A binder for DNA recombination-mediator protein A, from green plants, has two kinds of chemistry to satisfy at one site. The target's helices present greasy side chains that need covering, while a neighbouring strand offers backbone groups that need hydrogen-bond partners. Every structure and every verdict on binding here comes from computation, with nothing measured.

Target sequence: MPVAEASKSYSDLDYLAELLAIQQSDGPKAIAFFGTRNMGVTHQKLVEVLSYAYASTGNHIYTSGAIGTNAAVIKGALRANAPDKLTVILPQSLRRQPSDSQDLLKQVPNLVELSENDSFSLLEASRICNRKIISHVQQVVCFAFHDSRLLLETCHEAKDSKKIVTLFFLD

Starting minibinder: MLTREEKEIIIFAVIFTAILKEFIDDDDDDDIFIIEVYPKNGKLYIEIIPPNGPKITLIVKSMDELKKLLEKVLKKLNQ

Predicted structure:
Amino acid sequence: MPVAEASKSYSDLDYLAELLAIQQSDGPKAIAFFGTRNMGVTHQKLVEVLSYAYASTGNHIYTSGAIGTNAAVIKGALRANAPDKLTVILPQSLRRQPSDSQDLLKQVPNLVELSENDSFSLLEASRICNRKIISHVQQVVCFAFHDSRLLLETCHEAKDSKKIVTLFFLD
Amino acid sequence: MLTREEKEIIIFAVIFTAILKEFIDDDDDDDIFIIEVYPKNGKLYIEIIPPNGPKITLIVKSMDELKKLLEKVLKKLNQ
């Protein structure tokens, strides 16, 4: 049926929705987003669109903070009006986050603080946090530079844990 | 700086990775894939790295090329 559809009305969002519907033939999925804190605005908008698309189609989104990539993930999921589809797991207590990050994080109903890890270095706390996030998901999407050691380590661990990994190099 | 088309290709690659793995990984956890996406010389490269076998490299010049490939894959998956 013809006339309105003939208008080449398929946007890239419509195509993404079709693909996501196929992915969810067995039910919703859980996806983790990891990425650099130093993400440029253009890439942040890309992440925001991805997060919005996954959240609005019933997928659960995991991320680990509120700066750079993680901020874009949160913003996308909140724009989808699906805050129950977003879980943020912080490597340490909320008070350890910058004040601007805390304001964004307070909008997340499913916020988990690994406060027991406040005694660890941030690097070690982040490793523990990333492993916990990986255990909850089927897919990991990562935005990294080639020298982003922790992020690449995280992708390797996700692969070894039999998760679907898509790694985007920003450089 | 990402062009609009490059952004669309990256989004599509993320979704395609999940679709591909879902349909080919029925019962064997040894089928581990990683897909790397990177820009090079003004083009977008998508590399599929299987656990045992040669790397598959796709050089994507336009979203139209990628959509046609994926439409063929989607047809196969819907048989």
């Amino acid at each position: 049926m013809p006339v309105a559809e003939a208008s080449k009305s398929y946007s890239d969002l419509d195509y993404l929705a079709e693909l996501l519907a196929i992915q969810q033939s067995d039910g919703p999925k859980a996806i983790a987003f990891f990425g650099t804190r130093n993400m440029g605005v253009t890439h942040q908008k890309l992440v925001e669109v991805l997060s919005y698309a996954y959240a609005s189609t019933g997928n659960h989104i995991y991320t680990s903070g509120a700066i750079g990539t993680n901020a874009a993930v949160i913003k996308g999921a909140l724009r989808a009006n699906a805050p129950d589809k977003l879980t943020v797991i912080l490597p340490q207590s909320l008070r350890r986050q910058p004040s601007d990050s805390q304001d964004l994080l307070k909008q997340v109903p499913n916020l988990v603080e690994l406060s027991e890890n406040d005694s660890f270095s941030l690097l070690e706390a982040s490793r523990i946090c990333n492993r916990k996030i990986i255990s909850h998901v089927q897919q990991v999407v990562c935005f990294a530079f080639h020298d982003s050691r922790l992020l690449l380590e995280t992708c390797h661990e996700a692969k070894d844990s039999k998760k679907i990994v898509t790694l985007f190099f920003l450089d | 700086m990402l062009t609009r088309e490059e952004k669309e290709i990256i989004i599509f690659a993320v979704i395609f990775t999940a679709i591909l793995k879902e349909f080919i990984d029925d019962d064997d956890d040894d089928d581990i894939f990683i897909i790397e996406v990177y820009p090079k010389n003004g083009k977008l490269y998508i590399e599929i790295i299987p656990p045992n076998g040669p790397k598959i490299t796709l050089i994507v010049k336009s979203m139209d090329e990628l959509k046609k490939l994926l439409e063929k894959v989607l047809k196969k998956l819907n048989q």

Residues written like L50 belong to the target, and numbered positions belong to the binder. The binder's first helix lies against the target's helices, its first strand pairs with V165 to F169, and its second helix sits near Y15 and I22. Each round edits the reference, the best design so far.

Problem: Two edits fall in the first helix: F to V at position 12, which rests on Y15 and L19, and K to W at position 21, which rests on I164. True or false: variant and reference bind about equally?

Solution: True, as predicted. The variant has no reliable pose, so its contacts cannot explain the tie. The starting design stays.

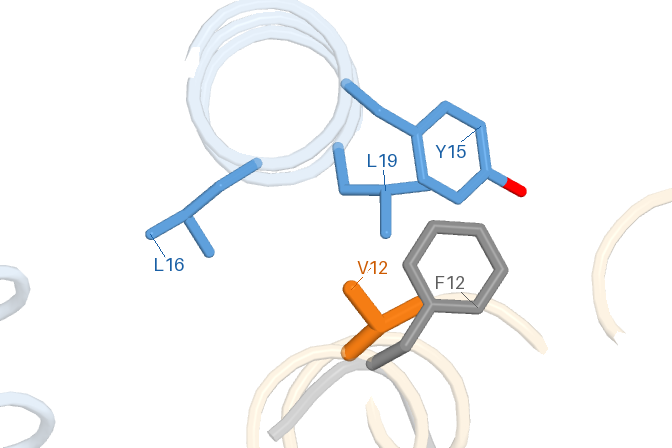
F to V at position 12 near Y15, L16 and L19, with the old side chain gray, the new one orange and target residues blue. Throughout, dashed lines are the polar contacts of just the one model drawn; the text goes by what most predictions agree on, which may be fewer bonds.

Problem: Suppose the reference acquires R to K at position 4, a salt-bridge partner of D12, and E to M at position 71, which has no steady target contact. Which way does binding move?

Solution: Downward, the prediction says, with no dependable pose. Lysine keeps the charge but may hold D12 less well than arginine's broader tip.

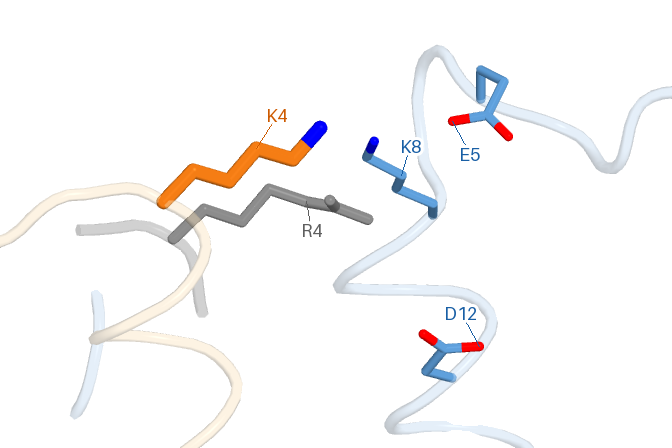
R to K at position 4, with E5, K8 and D12.

Problem: Take L to I at position 2 (against T42 and H43), A to L at 18 (against Q23), E to D at 22 (paired with K29, near D26) and L to R at 74 (against I22). How would the binder fare?

Solution: Likely worse, and its placement is uncertain. Leucine may crowd Q23, and arginine puts charge beside greasy I22.

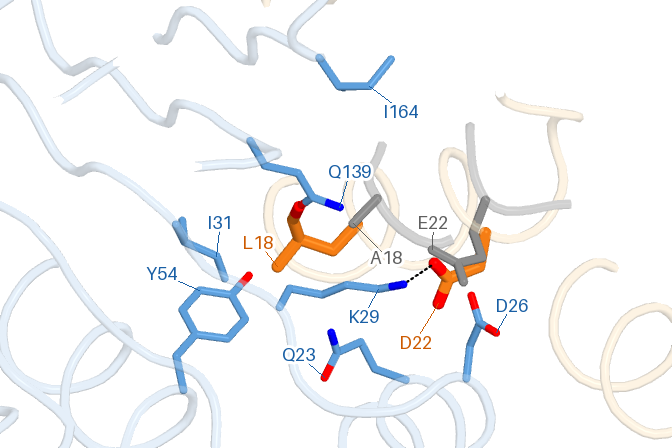
A to L at position 18 and E to D at 22, with Q23, D26, K29 and Y54.

Problem: This round makes I to W at position 15 (on L16, L19 and L20), T to L at 17 (hydrogen-bonded to T166), I to L at 19 (on L19 and Q23) and I to V at 34 (on V165). Gain, loss or neutral?

Solution: A predicted loss, without a trustworthy pose. Tryptophan may be too bulky, and leucine has no hydroxyl to offer T166.

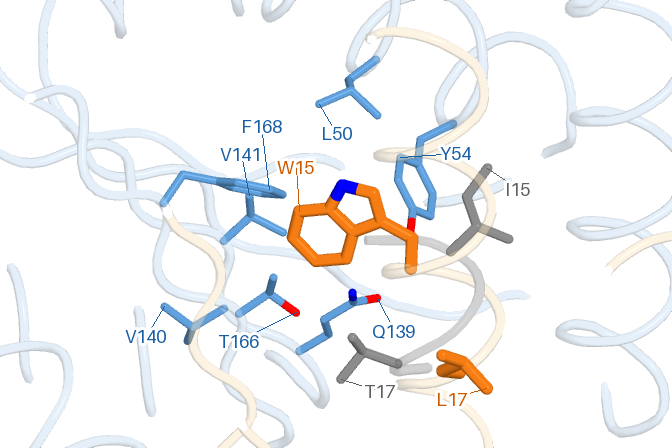
I to W at position 15 and T to L at 17, laid onto the earlier pose, with L50, Y54, V141 and T166.

Problem: Would A to F at position 13, which has no steady target contact, and F to L at 33, which grazes V165, hurt the binder's grip?

Solution: Yes, binding is expected to weaken. No clear pose emerges, and the old contacts offer little explanation.

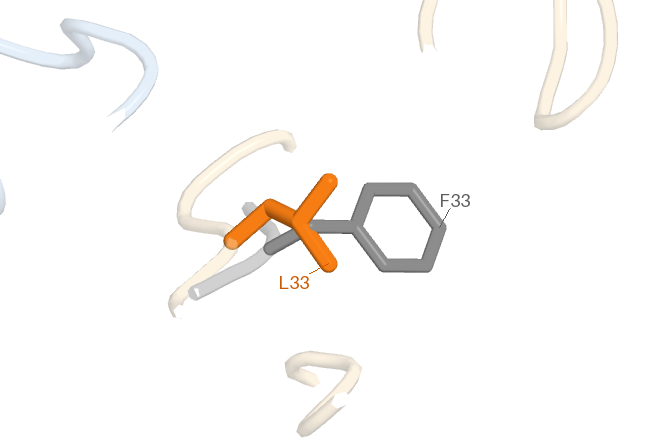
F to L at position 33, with no target residue close enough to draw.

Problem: Next come I to S at position 32, a loop residue against K162, and V to I at 37, which touches F168 and pairs with the backbone of L167 and F169. True or false: binding stays about the same?

Solution: False; the variant is predicted to bind better and becomes the reference. Serine hydrogen-bonds to the backbone of K159, while isoleucine keeps the strand pairing and also reaches T166. Either could help, as could new packing of position 34 on H156.

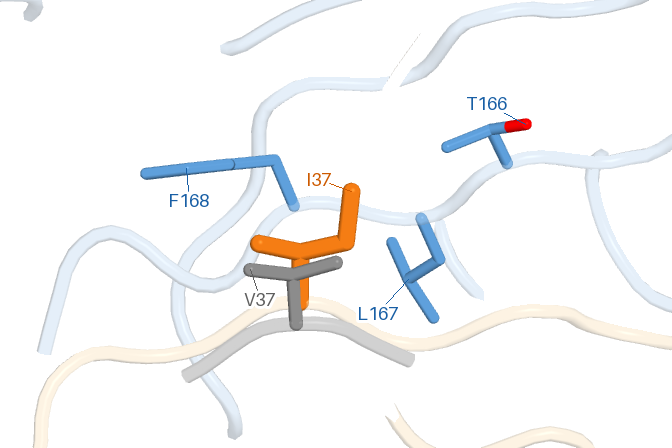
V to I at position 37, with T166, L167 and F168.

Problem: If the reference takes E to S at position 22, the partner of K29, and Y to L at 38, which brushes F169, where does binding go?

Solution: Most likely down. Leucine settles on F169, but serine finds no steady partner and position 34 leaves H156. The lost salt bridge may outweigh the added packing.

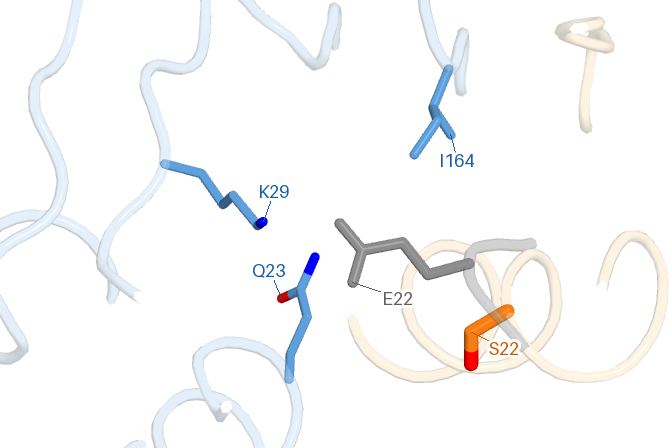
E to S at position 22, with Q23, K29 and I164.

Problem: How would the binder do with I to V at position 11, nestled among L16, L46 and V49, and E to I at 22, the partner of K29?

Solution: Probably worse. Valine touches L50 in place of V49, and isoleucine leans on Q23 but cannot pair with K29. Losing that charge pair is again a plausible cost.

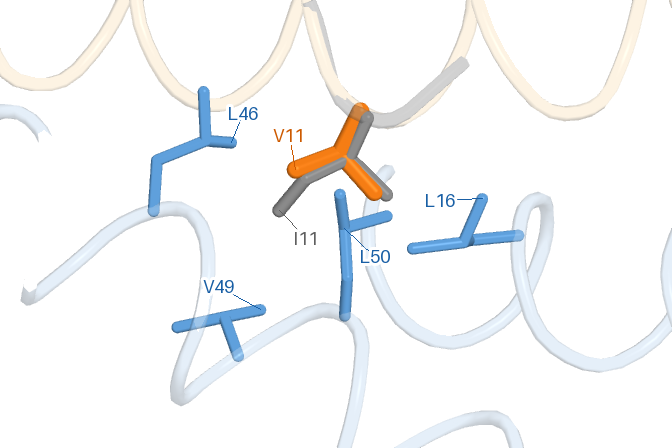
I to V at position 11, with L16, L46, V49 and L50.

Problem: Consider I to L at position 15, set among L16, L19, L20 and L50, with P to D at 39, which skims F169. Gain, loss or neutral?

Solution: A modelled loss. Leucine trades L19 for Y54, aspartate has no steady contact, and position 34 slips off H156 and V165. Side-chain shape may matter here as well as greasiness.

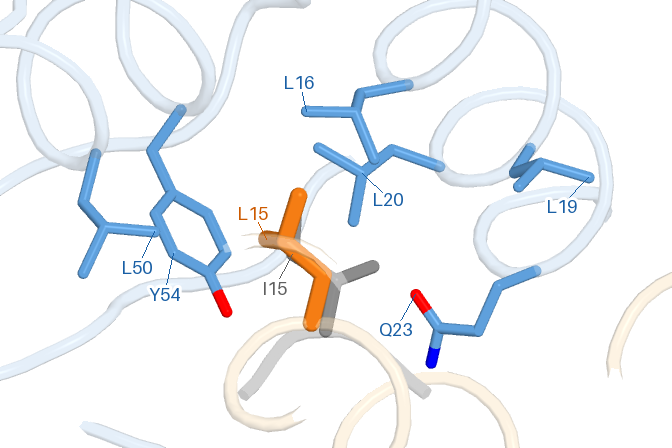
I to L at position 15, with L16, L19, L20, L50 and Y54.

Problem: The edits are D to L at position 30 (grazing K162), E to D at 36 (on L167 and F169) and L to F at 74 (grazing I22). Would the grip suffer?

Solution: Yes, predicted binding falls sharply, and no pose is credible. Shorter aspartate may cover the target's strand poorly, though no edit can be singled out.

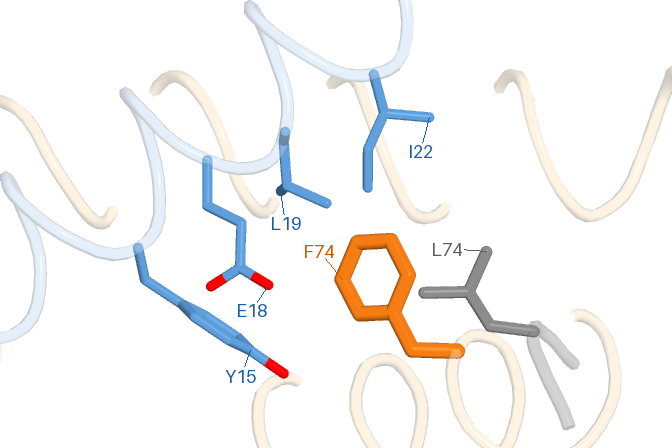
L to F at position 74, laid onto the earlier pose, with Y15, E18, L19 and I22.

Problem: Try F to W at position 12 (on D12, Y15, L16 and L19), A to G at 18 (just reaching Q23, Q139 and I164) and S to G at 32 (hydrogen-bonded to K159). True or false: the two designs bind about equally?

Solution: False; the variant is predicted to be far better, and all three edits carry forward. Tryptophan packs only on L19, and the glycines make glancing contacts. However, position 33 gains backbone hydrogen bonds to K163 and V165, and position 17 packs on T166. Removing side chains may let the helix sit closer and the strand pairing extend.

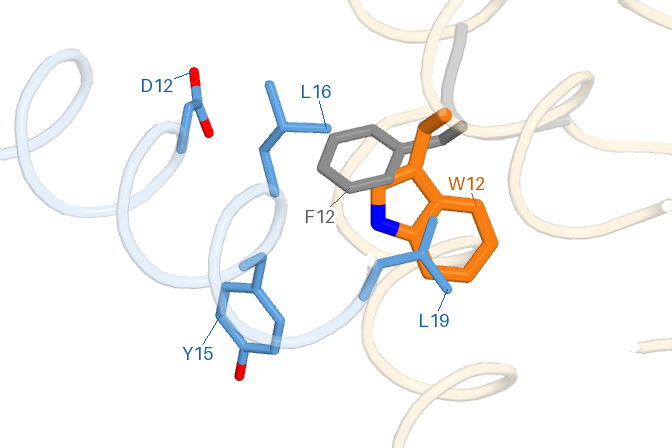
F to W at position 12, with D12, Y15, L16 and L19.

Problem: Imagine F to Y at position 16 (on L19), I to E at 35 (backbone-paired with V165 and L167) and L to E at 70 (on Y15). Which direction does binding take?

Solution: Steeply downward, in the model. The pairing at 35 survives, but tyrosine loses L19 and the glutamate at 70 only skims Y15, L19 and I22. Polar groups probably suit these greasy surroundings badly.

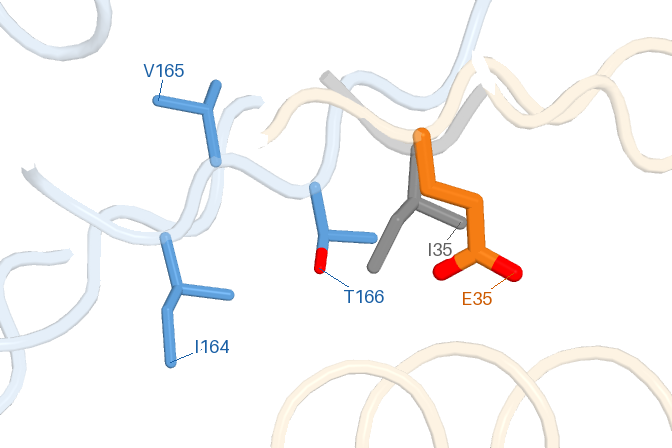
I to E at position 35, with I164, V165 and T166.

Problem: What of W to Q at position 12 (on L19), V to I at 14 (on L50 and V141), G to S at 32 (lightly against K159, K162 and K163) and L to I at 44 (brushing F168)?

Solution: Likely better, and this becomes the reference. Glutamine lies along Y15, L16 and L19, and the isoleucine at 14 adds F143 and T166, plausibly filling spare room. Serine regains its bond to K159, while position 33 loses its backbone bonds and 44 has no steady contact. The credit cannot be divided.

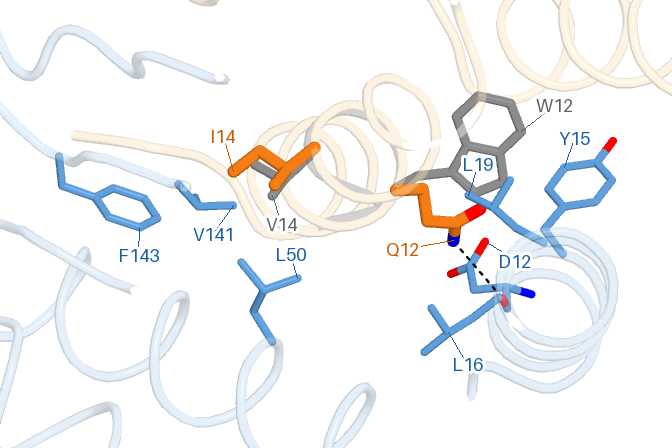
V to I at position 14 and W to Q at 12, with Y15, L16, L19, L50, V141 and F143.

Problem: Pair I to F at position 19 (on I22 and Q23) with I to L at 34 (on C155, H156, K159, V165 and L167). Gain, loss or neutral?

Solution: Neutral by prediction, so the reference stays. Phenylalanine meets Q23 and Q24, and leucine keeps only K159 and V165. A restored backbone bond from position 33 to V165 may offset the thinner packing.

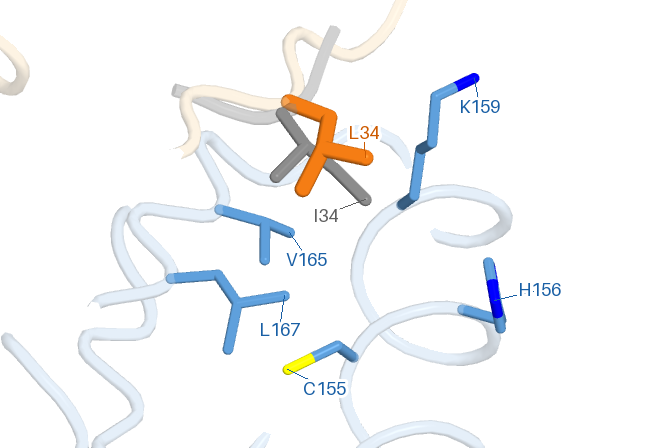
I to L at position 34, with C155, H156, K159, V165 and L167.

Problem: Would the grip weaken with I to P at position 15 (on L19, L20, Q23, L50 and Y54), F to G at 33 (grazing K159 and V165) and I to V at 35 (paired with V165 and L167)?

Solution: Yes, greatly, as computed. Positions 33 and 35 both pair with the target's strand, but proline gives up L19 and Y54. Lacking a backbone NH, it may also distort the helix.

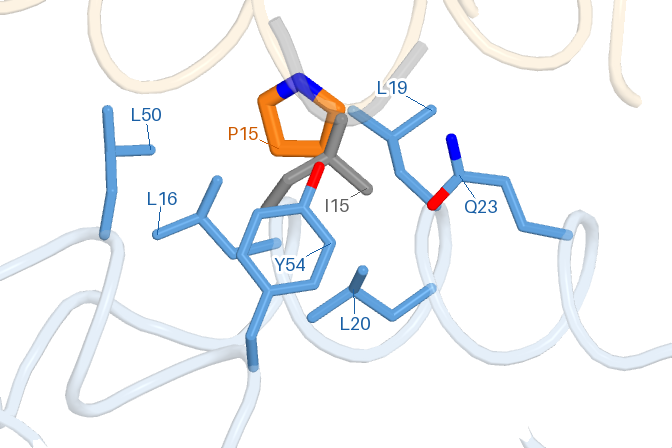
I to P at position 15, with L19, L20, Q23, L50 and Y54.

Problem: Combine I to Y at position 11 (on L46 and V49), F to K at 33 (grazing K159 and V165), I to L at 34 (spanning C155 to L167) and L to I at 77 (on D26). True or false: binding is about unchanged?

Solution: False; it is predicted to be far worse. Tyrosine contacts L16, L46 and L50, while position 14 loses L50 and T166, suggesting that the ring displaces the helix. Lysine pairs with V165 through its backbone, and position 77 shifts to I22. The leucine at 34 appeared in a tie, so it is a weaker suspect.

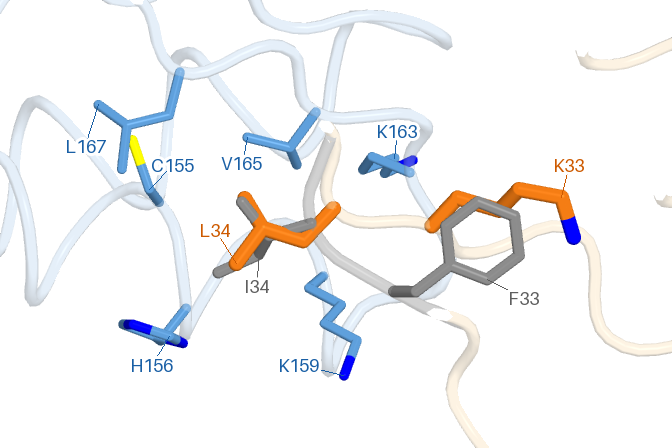
I to L at position 34 and F to K at 33, with C155, H156, K159, K163 and V165.

The best design is the one from round 13, predicted to bind far better than the start and with a confidently modelled interface. It carries Q at position 12, I at 14, G at 18, S at 32, and I at 37 and 44.

Final sequence: MLTREEKEIIIQAIIFTGILKEFIDDDDDDDSFIIEIYPKNGKIYIEIIPPNGPKITLIVKSMDELKKLLEKVLKKLNQ

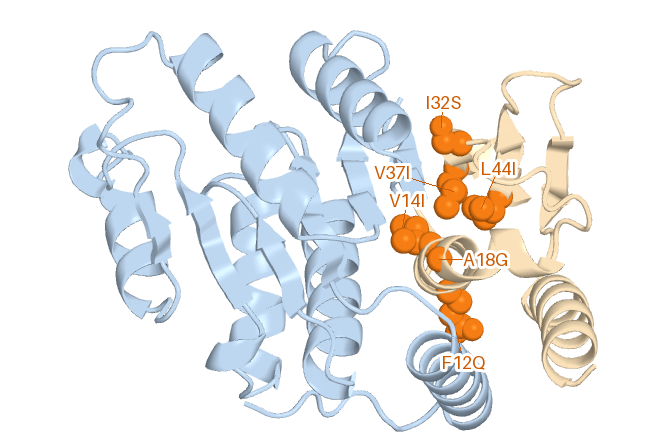
The final complex, with the target pale blue, the binder pale orange and side chains that differ from the start as orange spheres.

The predictions favor a helix with isoleucines at positions 10, 11, 14 and 15, covering the target's greasy patch around L19, L46, L50, V141 and F168. Threonine at 17 bonds to T166, position 18 seems best kept small, and position 12 accepts varied side chains. Along the strand, positions 35 and 37 supply backbone pairing, isoleucines at 34 and 37 add packing, and serine or glycine suits the loop at 32. Nonpolar residues at 16, 70 and 74 cover L19 and I22.

Since edits always came in groups, the cautions are inferences too. The predictions argue against large rings at 11 or 15, proline at 15, removing the glutamate at 22, and placing charges at 35, 70 or 74.